The surface that the binder came to cover on this PqqD family protein from Bacillota centred on a loop of isoleucines and aspartates. Helices flanked the loop, and two strand residues lay at the edge of the site. The binder was an antibody Fv. Every structure and every effect on binding described here was computed, and none was measured.

Target sequence: MTINRKDNIVCRKIHGSYFLIDISDNYSGDKCSLYEVNQTGMFIWNNIDGNKTIFDLSQLLKDAIIDDIDIEILHNDVSEFVSTLIQKNFLEV

Starting Fv: VH: EVQLQQSGAELVKPGASVKLSCTSSGFSPTKFSAQWVKQRPEEGLEWIGRINLVIDLLKYDPKFQGKATITVDTSSNTAYLQLNSLTSEDTALYYCTRKEKKDGKLSEYWGQGTLVTVSA VL: DIQMTQSPASLSASVGETVTITCRASGNIKKVLSWFQQKQGKSPQLLVYSASKLADGVPSRFSGSGSGTQYSLKINSLQPEDFGTYYCQHSSTYPRTFGGGTKLEIK

Predicted starting complex, target first:
Amino acid sequence: MTINRKDNIVCRKIHGSYFLIDISDNYSGDKCSLYEVNQTGMFIWNNIDGNKTIFDLSQLLKDAIIDDIDIEILHNDVSEFVSTLIQKNFLEV
Amino acid sequence: EVQLQQSGAELVKPGASVKLSCTSSGFSPTKFSAQWVKQRPEEGLEWIGRINLVIDLLKYDPKFQGKATITVDTSSNTAYLQLNSLTSEDTALYYCTRKEKKDGKLSEYWGQGTLVTVSA
Amino acid sequence: DIQMTQSPASLSASVGETVTITCRASGNIKKVLSWFQQKQGKSPQLLVYSASKLADGVPSRFSGSGSGTQYSLKINSLQPEDFGTYYCQHSSTYPRTFGGGTKLEIK
């Protein structure tokens, strides 16, 4: 299963923290939705491009860490993060 | 040819600062990750910290917070370790290390070490 | 922080003997443990990663095992070149920590 980012969601670093921001809410007069992410979340978000599975993202993260970590641990963490993004309506599925 | 070449030995006075360098060759050009390790004479190894530029990570052992500063110059593939407010406890051999993954296998390369001697 | 307790601190053995060095972690490190060998005057060299995977070029007489908090390095049929100091290190979380080392002397 591949996933893609919605065009109206942007990732910004603000005062040392990373946020995913739904900018479409500003046009309706509703408050802007912010979701704080860590460095790993920012890395995963930036690599979601419509052509990658959760396993592909997990492998990219493992390669970027350049460390001895179990791929199954990373896969679980990436799956949980992606599930959260789906719940927040930040991804197209 | 993977290599980590460290700067030469340092003889410094208490209270001074020193900046050690570690230049890499033969590693993946788009990924930079480095660690620093301290070894006092006749003693064990102490992990100082790690920097990984791909995931924007910089971590130190709490014992080195404020003592050590790790930086990187990507244009020269060089990691630096700055040690501040030197005391005799800082007299040690300092290693840089980098990991590399090739064909699914993890390798870890260590520099030759830089001896820092803090003497009055 | 996770502390690594390595034993024994020193060990003397004859060529051809089999020896075992152990490391205990103060918390579960999920097999994210490496073993290093340091010969006198040289930089440490990686022997084992992921608790049991041999690094490239390491003789098969070396083997690592363990899970959770208990890990071992076994050296079968000791050779004269195996003299040196051995360290374990966990990398399961930050900070990463080394064991205190085991000095292996060949009789």
């Amino acid at each position: 299963m591949t996933i893609n980012r919605k065009d109206n969601i942007v990732c910004r670093k603000i005062h040392g923290s990373y946020f995913l921001i739904d900018i479409s809410d500003n046009y309706s007069g509703d408050k802007c939705s912010l979701y704080e992410v860590n460095q790993t979340g920012m890395f995963i978000w930036n690599n979601i491009d419509g052509n990658k599975t959760i396993f592909d993202l997990s492998q990219l993260l493992k390669d970027a860490i350049i460390d001895d970590i179990d791929i199954e641990i990373l896969h679980n963490d990436v799956s949980e993060f992606v599930s959260t993004l789906i719940q927040k309506n930040f991804l197209e599925v | 040819e993977v290599q980590l070449q460290q700067s030469g030995a340092e003889l410094v006075k208490p209270g001074a600062s020193v900046k050690l360098s570690c230049t890499s060759s033969g590693f993946s050009p788009t990924k930079f990750s480095a660690q620093w390790v301290k070894q006092r004479p006749e003693e064990g190894l102490e992990w100082i910290g790690r920097i990984n530029l791909v995931i924007d990570l910089l971590k130190y052992d709490p014992k080195f917070q404020g003592k050590a500063t790790i930086t990187v110059d990507t244009s020269s593939n060089t990691a630096y370790l700055q040690l501040n407010s030197l005391t005799s406890e800082d007299t040690a051999l300092y290693y840089c290390t980098r990991k590399e993954k090739k064909d699914g296998k993890l390798s870890e390369y260590w520099g030759q070490g830089t001896l820092v001697t803090v003497s009055a | 922080d996770i502390q690594m307790t390595q034993s024994p601190a020193s060990l003397s053995a004859s060529v051809g003997e089999t020896v075992t060095i152990t490391c205990r972690a103060s918390g579960n490190i999920k097999k994210v443990l490496s073993w290093f060998q340091q010969k006198q005057g040289k930089s440490p060299q990686l022997l084992v990663y992921s608790a049991s995977k041999l690094a490239d070029g390491v003789p098969s007489r070396f083997s690592g095992s363990g899970s959770g908090t208990q890990y071992s390095l076994k050296i079968n049929s000791l050779q004269p070149e195996d003299f040196g100091t051995y360290y374990c290190q966990h990398s399961s979380t930050y900070p990463r920590t080394f064991g205190g080392g085991t000095k292996l002397e060949i009789k």

Binder residues are marked HC (heavy chain) or LC (light chain) and numbered sequentially along each chain, while unmarked residues belong to the target. Each mutant was made from the working design, the best so far, and compared with it.

The first mutant combined LC V32->D in CDR-L1 with LC S50->K in CDR-L2. The starting Fv could not be placed reliably on the target, so neither original residue had known partners. The pair gave what was predicted to be a poorer binder. Its placement was also uncertain, leaving no contacts to explain the result.

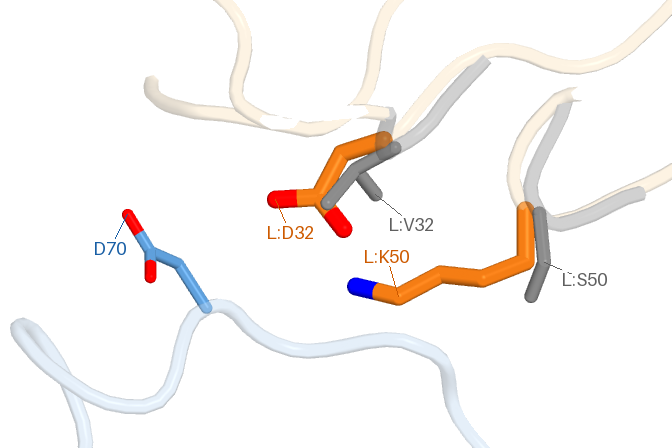
LC V32->D and LC S50->K near D70, with the old binder laid onto the new pose, old side chains in gray, new ones in orange and target residues in blue. These views use one predicted model apiece and draw its polar contacts as dashes; the text follows the consensus of the predictions, so the two can differ.

LC R96->L exchanged a positive charge in CDR-L3, its partners likewise unknown, for a hydrocarbon side chain. Predicted affinity declined from that of the working design. The binding mode stayed unresolved, although losing a cation could plausibly be costly against an acidic loop.

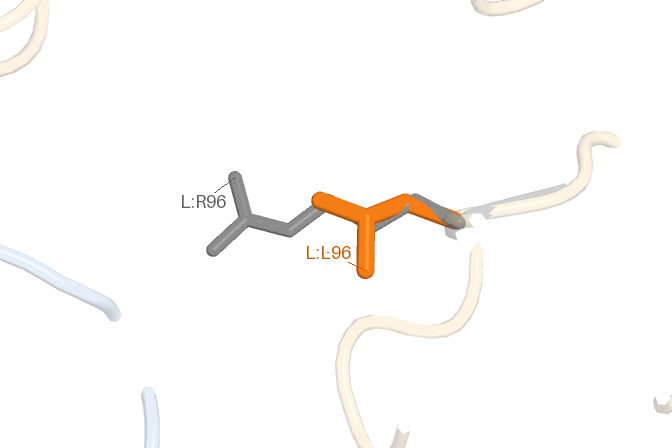
LC R96->L, with the old binder laid onto the new pose and no target residue close enough to draw.

HC K101->R kept the charge of a CDR-H3 lysine that had no assignable contacts. Introducing it improved predicted binding, and the mutant became the working design. The Fv now took a defined pose, with the arginine hydrogen-bonded to the backbone of D67 despite the like charge of K62 nearby. Its guanidinium group offers more hydrogen-bond donors than an amine and may have helped to anchor the loop.

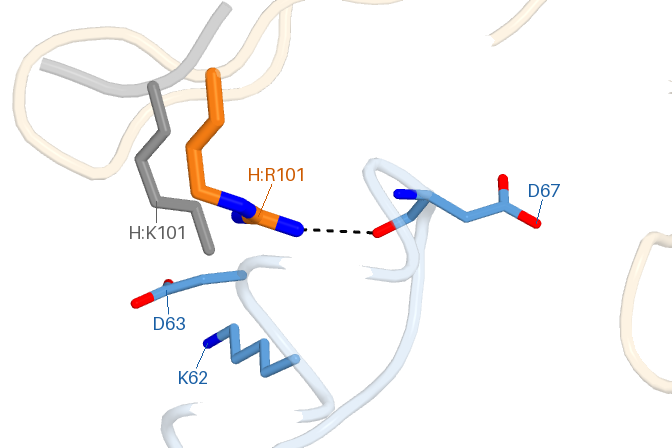
HC K101->R with K62, D63 and D67.

HC I55->W was paired with HC K99->H. The CDR-H2 isoleucine had rested against F43, A64 and I65, and the CDR-H3 lysine had formed a salt bridge with D67. This mutant was expected to be a far poorer binder, and the defined pose was lost. The indole may have been too large for the hydrophobic patch, or the mostly neutral histidine a poor partner for aspartate; either could account for the loss.

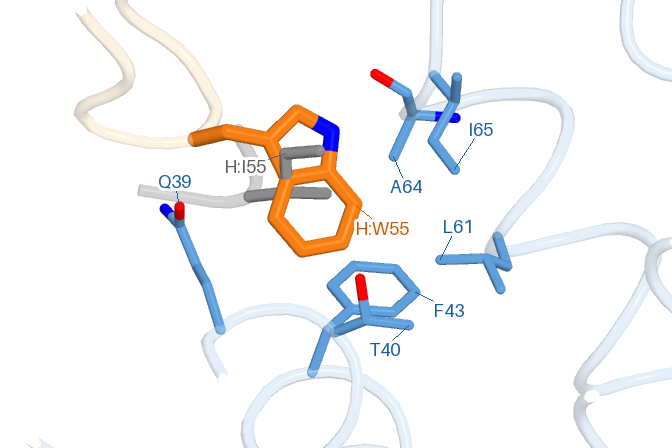
HC I55->W amid Q39, F43, L61, A64 and I65.

HC V54->P altered a CDR-H2 residue that lay against A64. The affinity prediction showed a large improvement, and the proline was carried forward. It still packed on A64, while neighbouring HC I55 lost its own contact with that residue. The contacts thus did not explain the gain, but proline restricts the backbone and may have held the loop in a shape suited to binding.

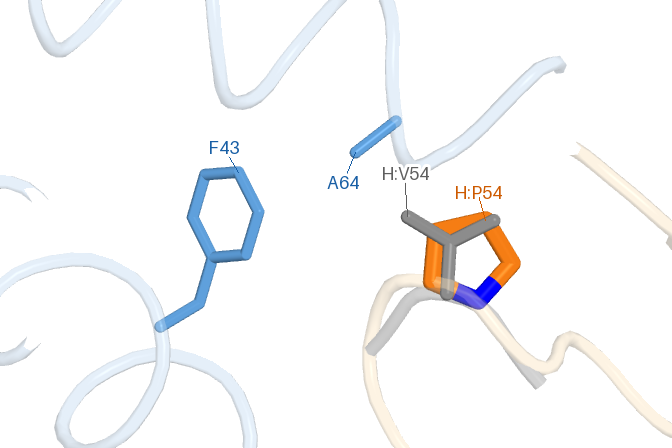
HC V54->P beside F43 and A64.

LC T93->I changed a CDR-L3 residue with no lasting hold on the target. It brought no real shift in predicted binding and was not kept. The isoleucine found no partner either, which probably explained the indifference, though framework residue LC Y49 gained a contact with D68.

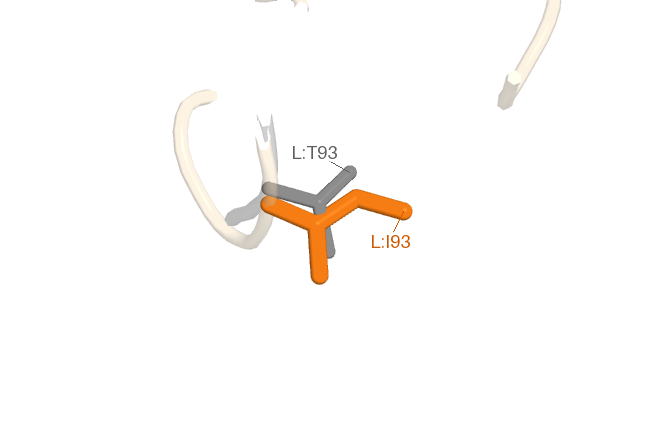
LC T93->I, with no target residue near enough to draw.

HC S33->H in CDR-H1 and LC Y94->W in CDR-L3 enlarged two side chains. The serine had only grazed I65 and I66, and the tyrosine D67. The result was modelled as a weaker binder than the working design. The histidine packed on I66, the tryptophan made no stable contact, and HC I55 and LC Y49 picked up A64 and D68, respectively. Added contact evidently did not guarantee a better fit, and the cause remained unclear.

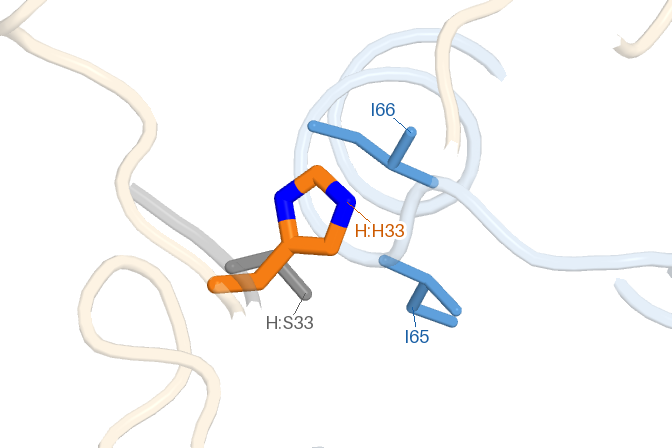
HC S33->H with I65 and I66.

HC R101->K, which withdrew the arginine bonded to the D67 backbone, was combined with LC V32->A, which trimmed a valine resting on D68. Predicted affinity fell sharply. The lysine remained near K62 without the hydrogen bond, the alanine lost touch with the target, and HC R50 stopped packing on D67, although LC K30 reached I73. This agreed with the earlier preference for arginine, but the smaller LC side chain may have shared the blame.

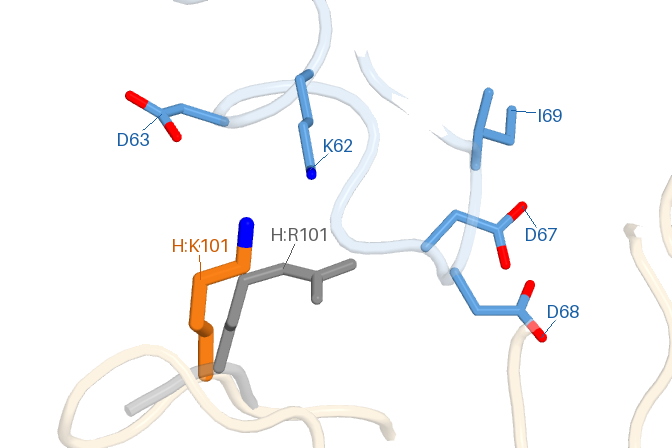
HC R101->K with K62, D63, D67 and D68.

HC L106->I and LC V32->P changed a CDR-H3 leucine that lay across D67 and D68 and the valine against D68. Together they produced a decline in computed binding. The isoleucine kept both contacts and LC Y49 gained one with D68, but the proline scarcely reached that aspartate. Poorer packing or an altered CDR-L1 backbone was a possible cause.

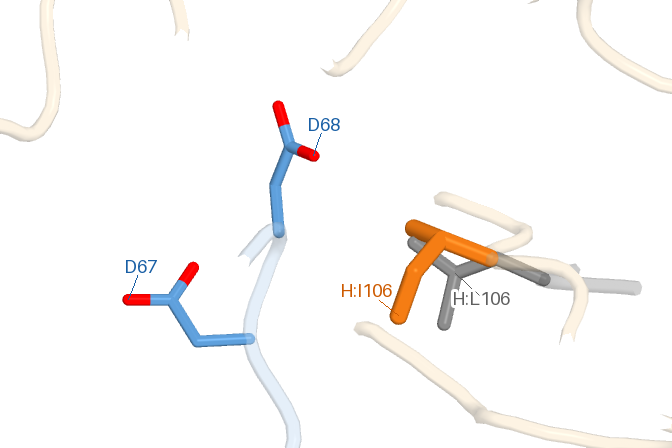
HC L106->I against D67 and D68.

HC S33->D and LC V32->I replaced the serine at the fringe of I65 and I66 and, again, the valine on D68. The mutant was predicted to bind less well than the working design. The isoleucine preserved the D68 contact and the aspartate packed on I66, but HC R50 lost both its hydrogen bond to the I66 backbone and its packing on D67. A carboxylate beside an acidic loop may have disturbed that arginine.

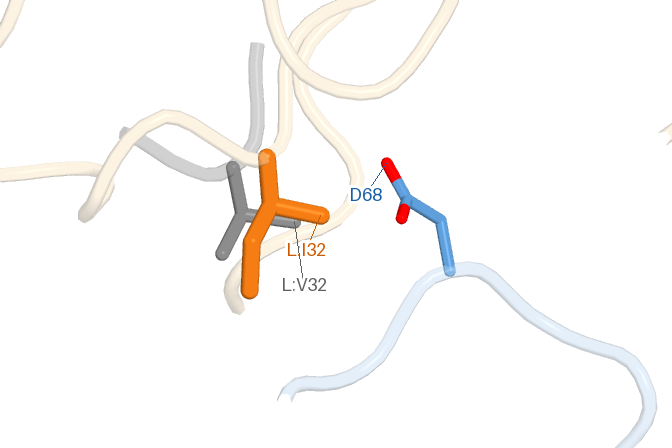
LC V32->I against D68.

HC R50->W replaced that CDR-H2 arginine, which had hydrogen-bonded to the backbone of I65 and I66 and met D67 through packing and a salt bridge. Predicted affinity dropped steeply. The tryptophan merely packed on I65. HC D56 also lost its salt bridge with K13, and new contacts elsewhere with Q39 and D68 did not compensate. An indole apparently could not replace a side chain that served backbone carbonyls and a carboxylate at once.

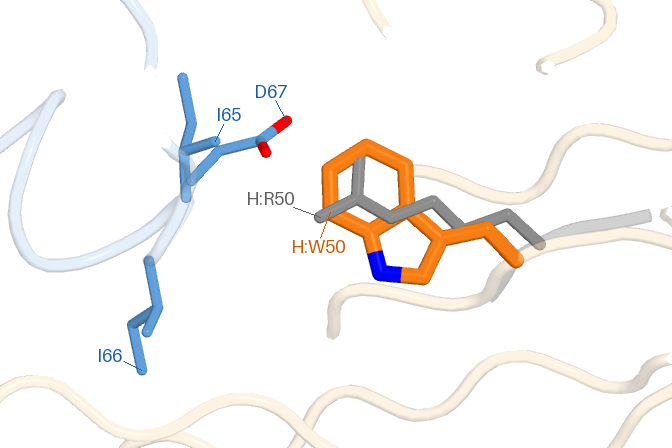
HC R50->W with I65, I66 and D67.

LC S50->M came with LC S91->R in CDR-L3. The first serine had hydrogen-bonded to D68, and the second had only brushed D67 and D68. Introducing both improved predicted binding, and both entered the working design. The methionine stretched along D68, I69 and D70, and the arginine formed a salt bridge with D68. HC S33 and HC K99 settled onto I66, the latter giving up its D67 salt bridge, and HC R101 moved clear of K62. Broader packing and charge pairing may both have contributed.

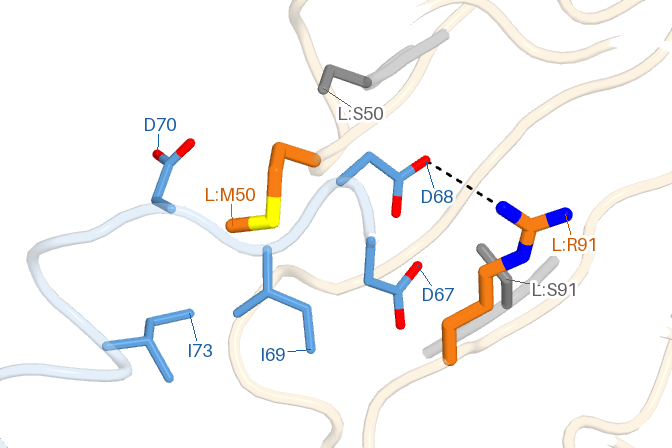
LC S50->M and LC S91->R with D67, D68, I69, D70 and I73.

HC S107->F, at a CDR-H3 position without steady partners, accompanied LC M50->S, which removed the methionine spanning D68 to D70. This was expected to be a poorer binder. The phenylalanine engaged nothing, the serine made only a hydrogen bond to the D68 backbone, and HC I55 slipped off I65. The loss suggested that methionine packing mattered, though an indirect cost of the phenylalanine could not be excluded.

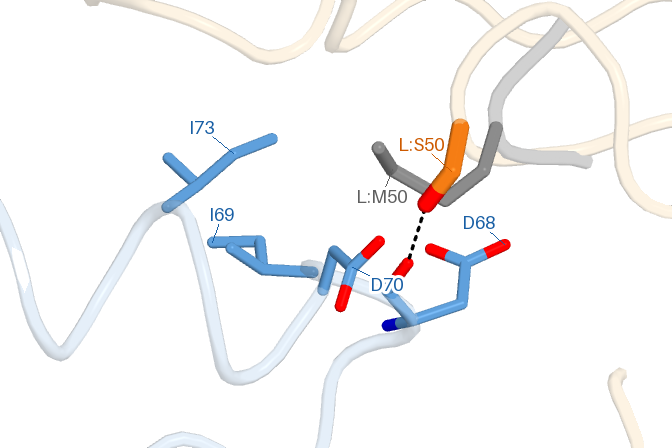
LC M50->S with D68, I69, D70 and I73.

LC S92->D placed a negative charge at a CDR-L3 position that had not engaged the target. Predicted affinity stayed about level, and the serine was retained. The aspartate also stayed clear of the target, which probably made its charge tolerable, although HC R50 lost its hydrogen bond to the I66 backbone.

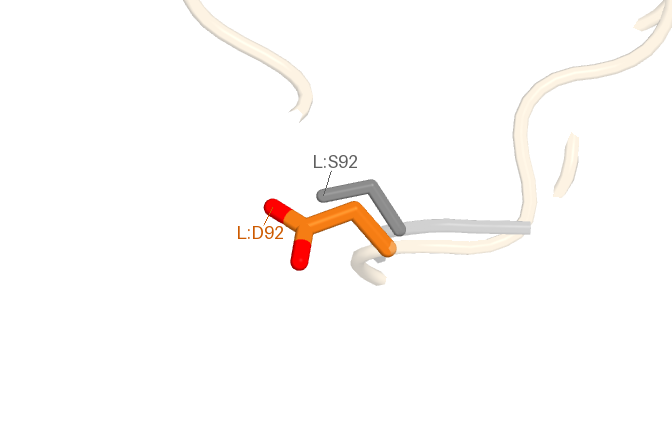
LC S92->D, with no target residue within drawing range.

LC K30->R and LC V32->I modified two CDR-L1 residues with only glancing contacts, the lysine with I73 and D77 and the valine by now with I69 and I73. The pair brought an improvement in predicted binding and was kept. The arginine formed a salt bridge with D77, and the isoleucine packed on I69 and I73, so slightly longer side chains seemed to close both gaps. The same isoleucine had fared worse alongside HC S33->D, when it faced D68, and its own contribution was never isolated.

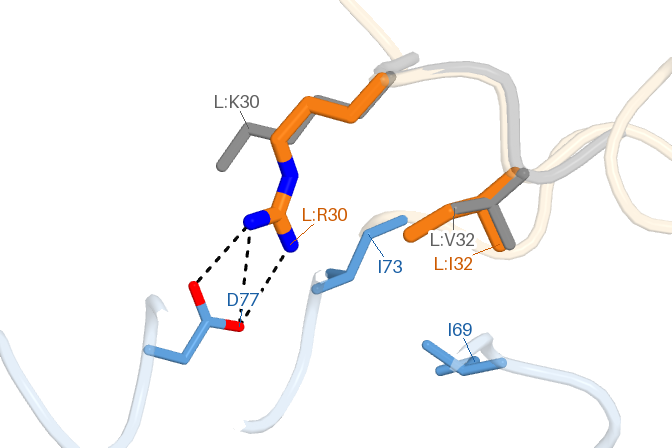
LC K30->R and LC V32->I with I69, I73 and D77.

That mutant was the best design overall, with a confidently modelled interface and far better predicted binding than the start. It carried HC V54->P, HC K101->R, LC K30->R, LC V32->I, LC S50->M and LC S91->R.

Final Fv: VH: EVQLQQSGAELVKPGASVKLSCTSSGFSPTKFSAQWVKQRPEEGLEWIGRINLPIDLLKYDPKFQGKATITVDTSSNTAYLQLNSLTSEDTALYYCTRKERKDGKLSEYWGQGTLVTVSA VL: DIQMTQSPASLSASVGETVTITCRASGNIRKILSWFQQKQGKSPQLLVYMASKLADGVPSRFSGSGSGTQYSLKINSLQPEDFGTYYCQHRSTYPRTFGGGTKLEIK

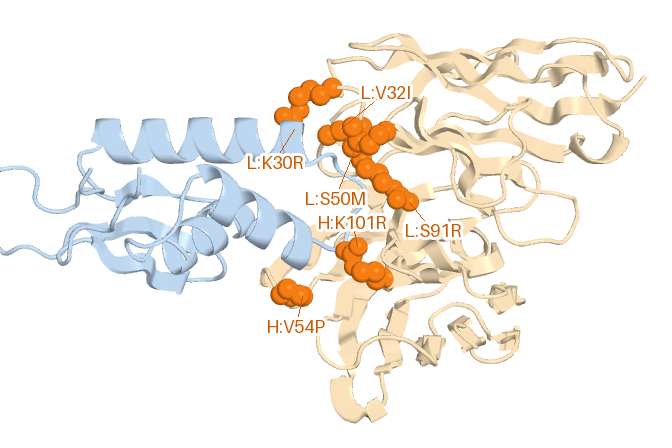
The whole final complex, with the target in pale blue, the binder in pale orange and side chains that differ from the start as orange spheres.

The predictions favored a binder that met the target's aspartates with positive charge. In the final model, LC R96 paired with D67, HC K99 with D68, LC K53 with D70 and LC R30 with D77, while HC D56 supplied the opposite charge for K13 and hydrogen-bonded to Y18. Hydrogen-bond donors were favored along the backbone of A64 and I65, a role filled by HC R50 and HC N52. Arginine was also preferred at HC 101 and came with a gain at LC 91, although neither held a steady contact in the final model.

Between the charges, the models favored medium-sized nonpolar side chains: HC P54 and HC I55 on the patch formed by F43, A64 and I65, HC L106 on I66 and D67, LC M50 along D68 to D70, and LC I32 on I69 and I73. They argued against giving up HC R50 or LC R96. Less certainly, since these mutations came in pairs, they disfavored tryptophan at HC 55, histidine at HC 99, histidine or aspartate at HC 33, and alanine, proline or aspartate at LC 32. Mutations at LC 92 and LC 93, out of the target's reach, offered no predicted benefit.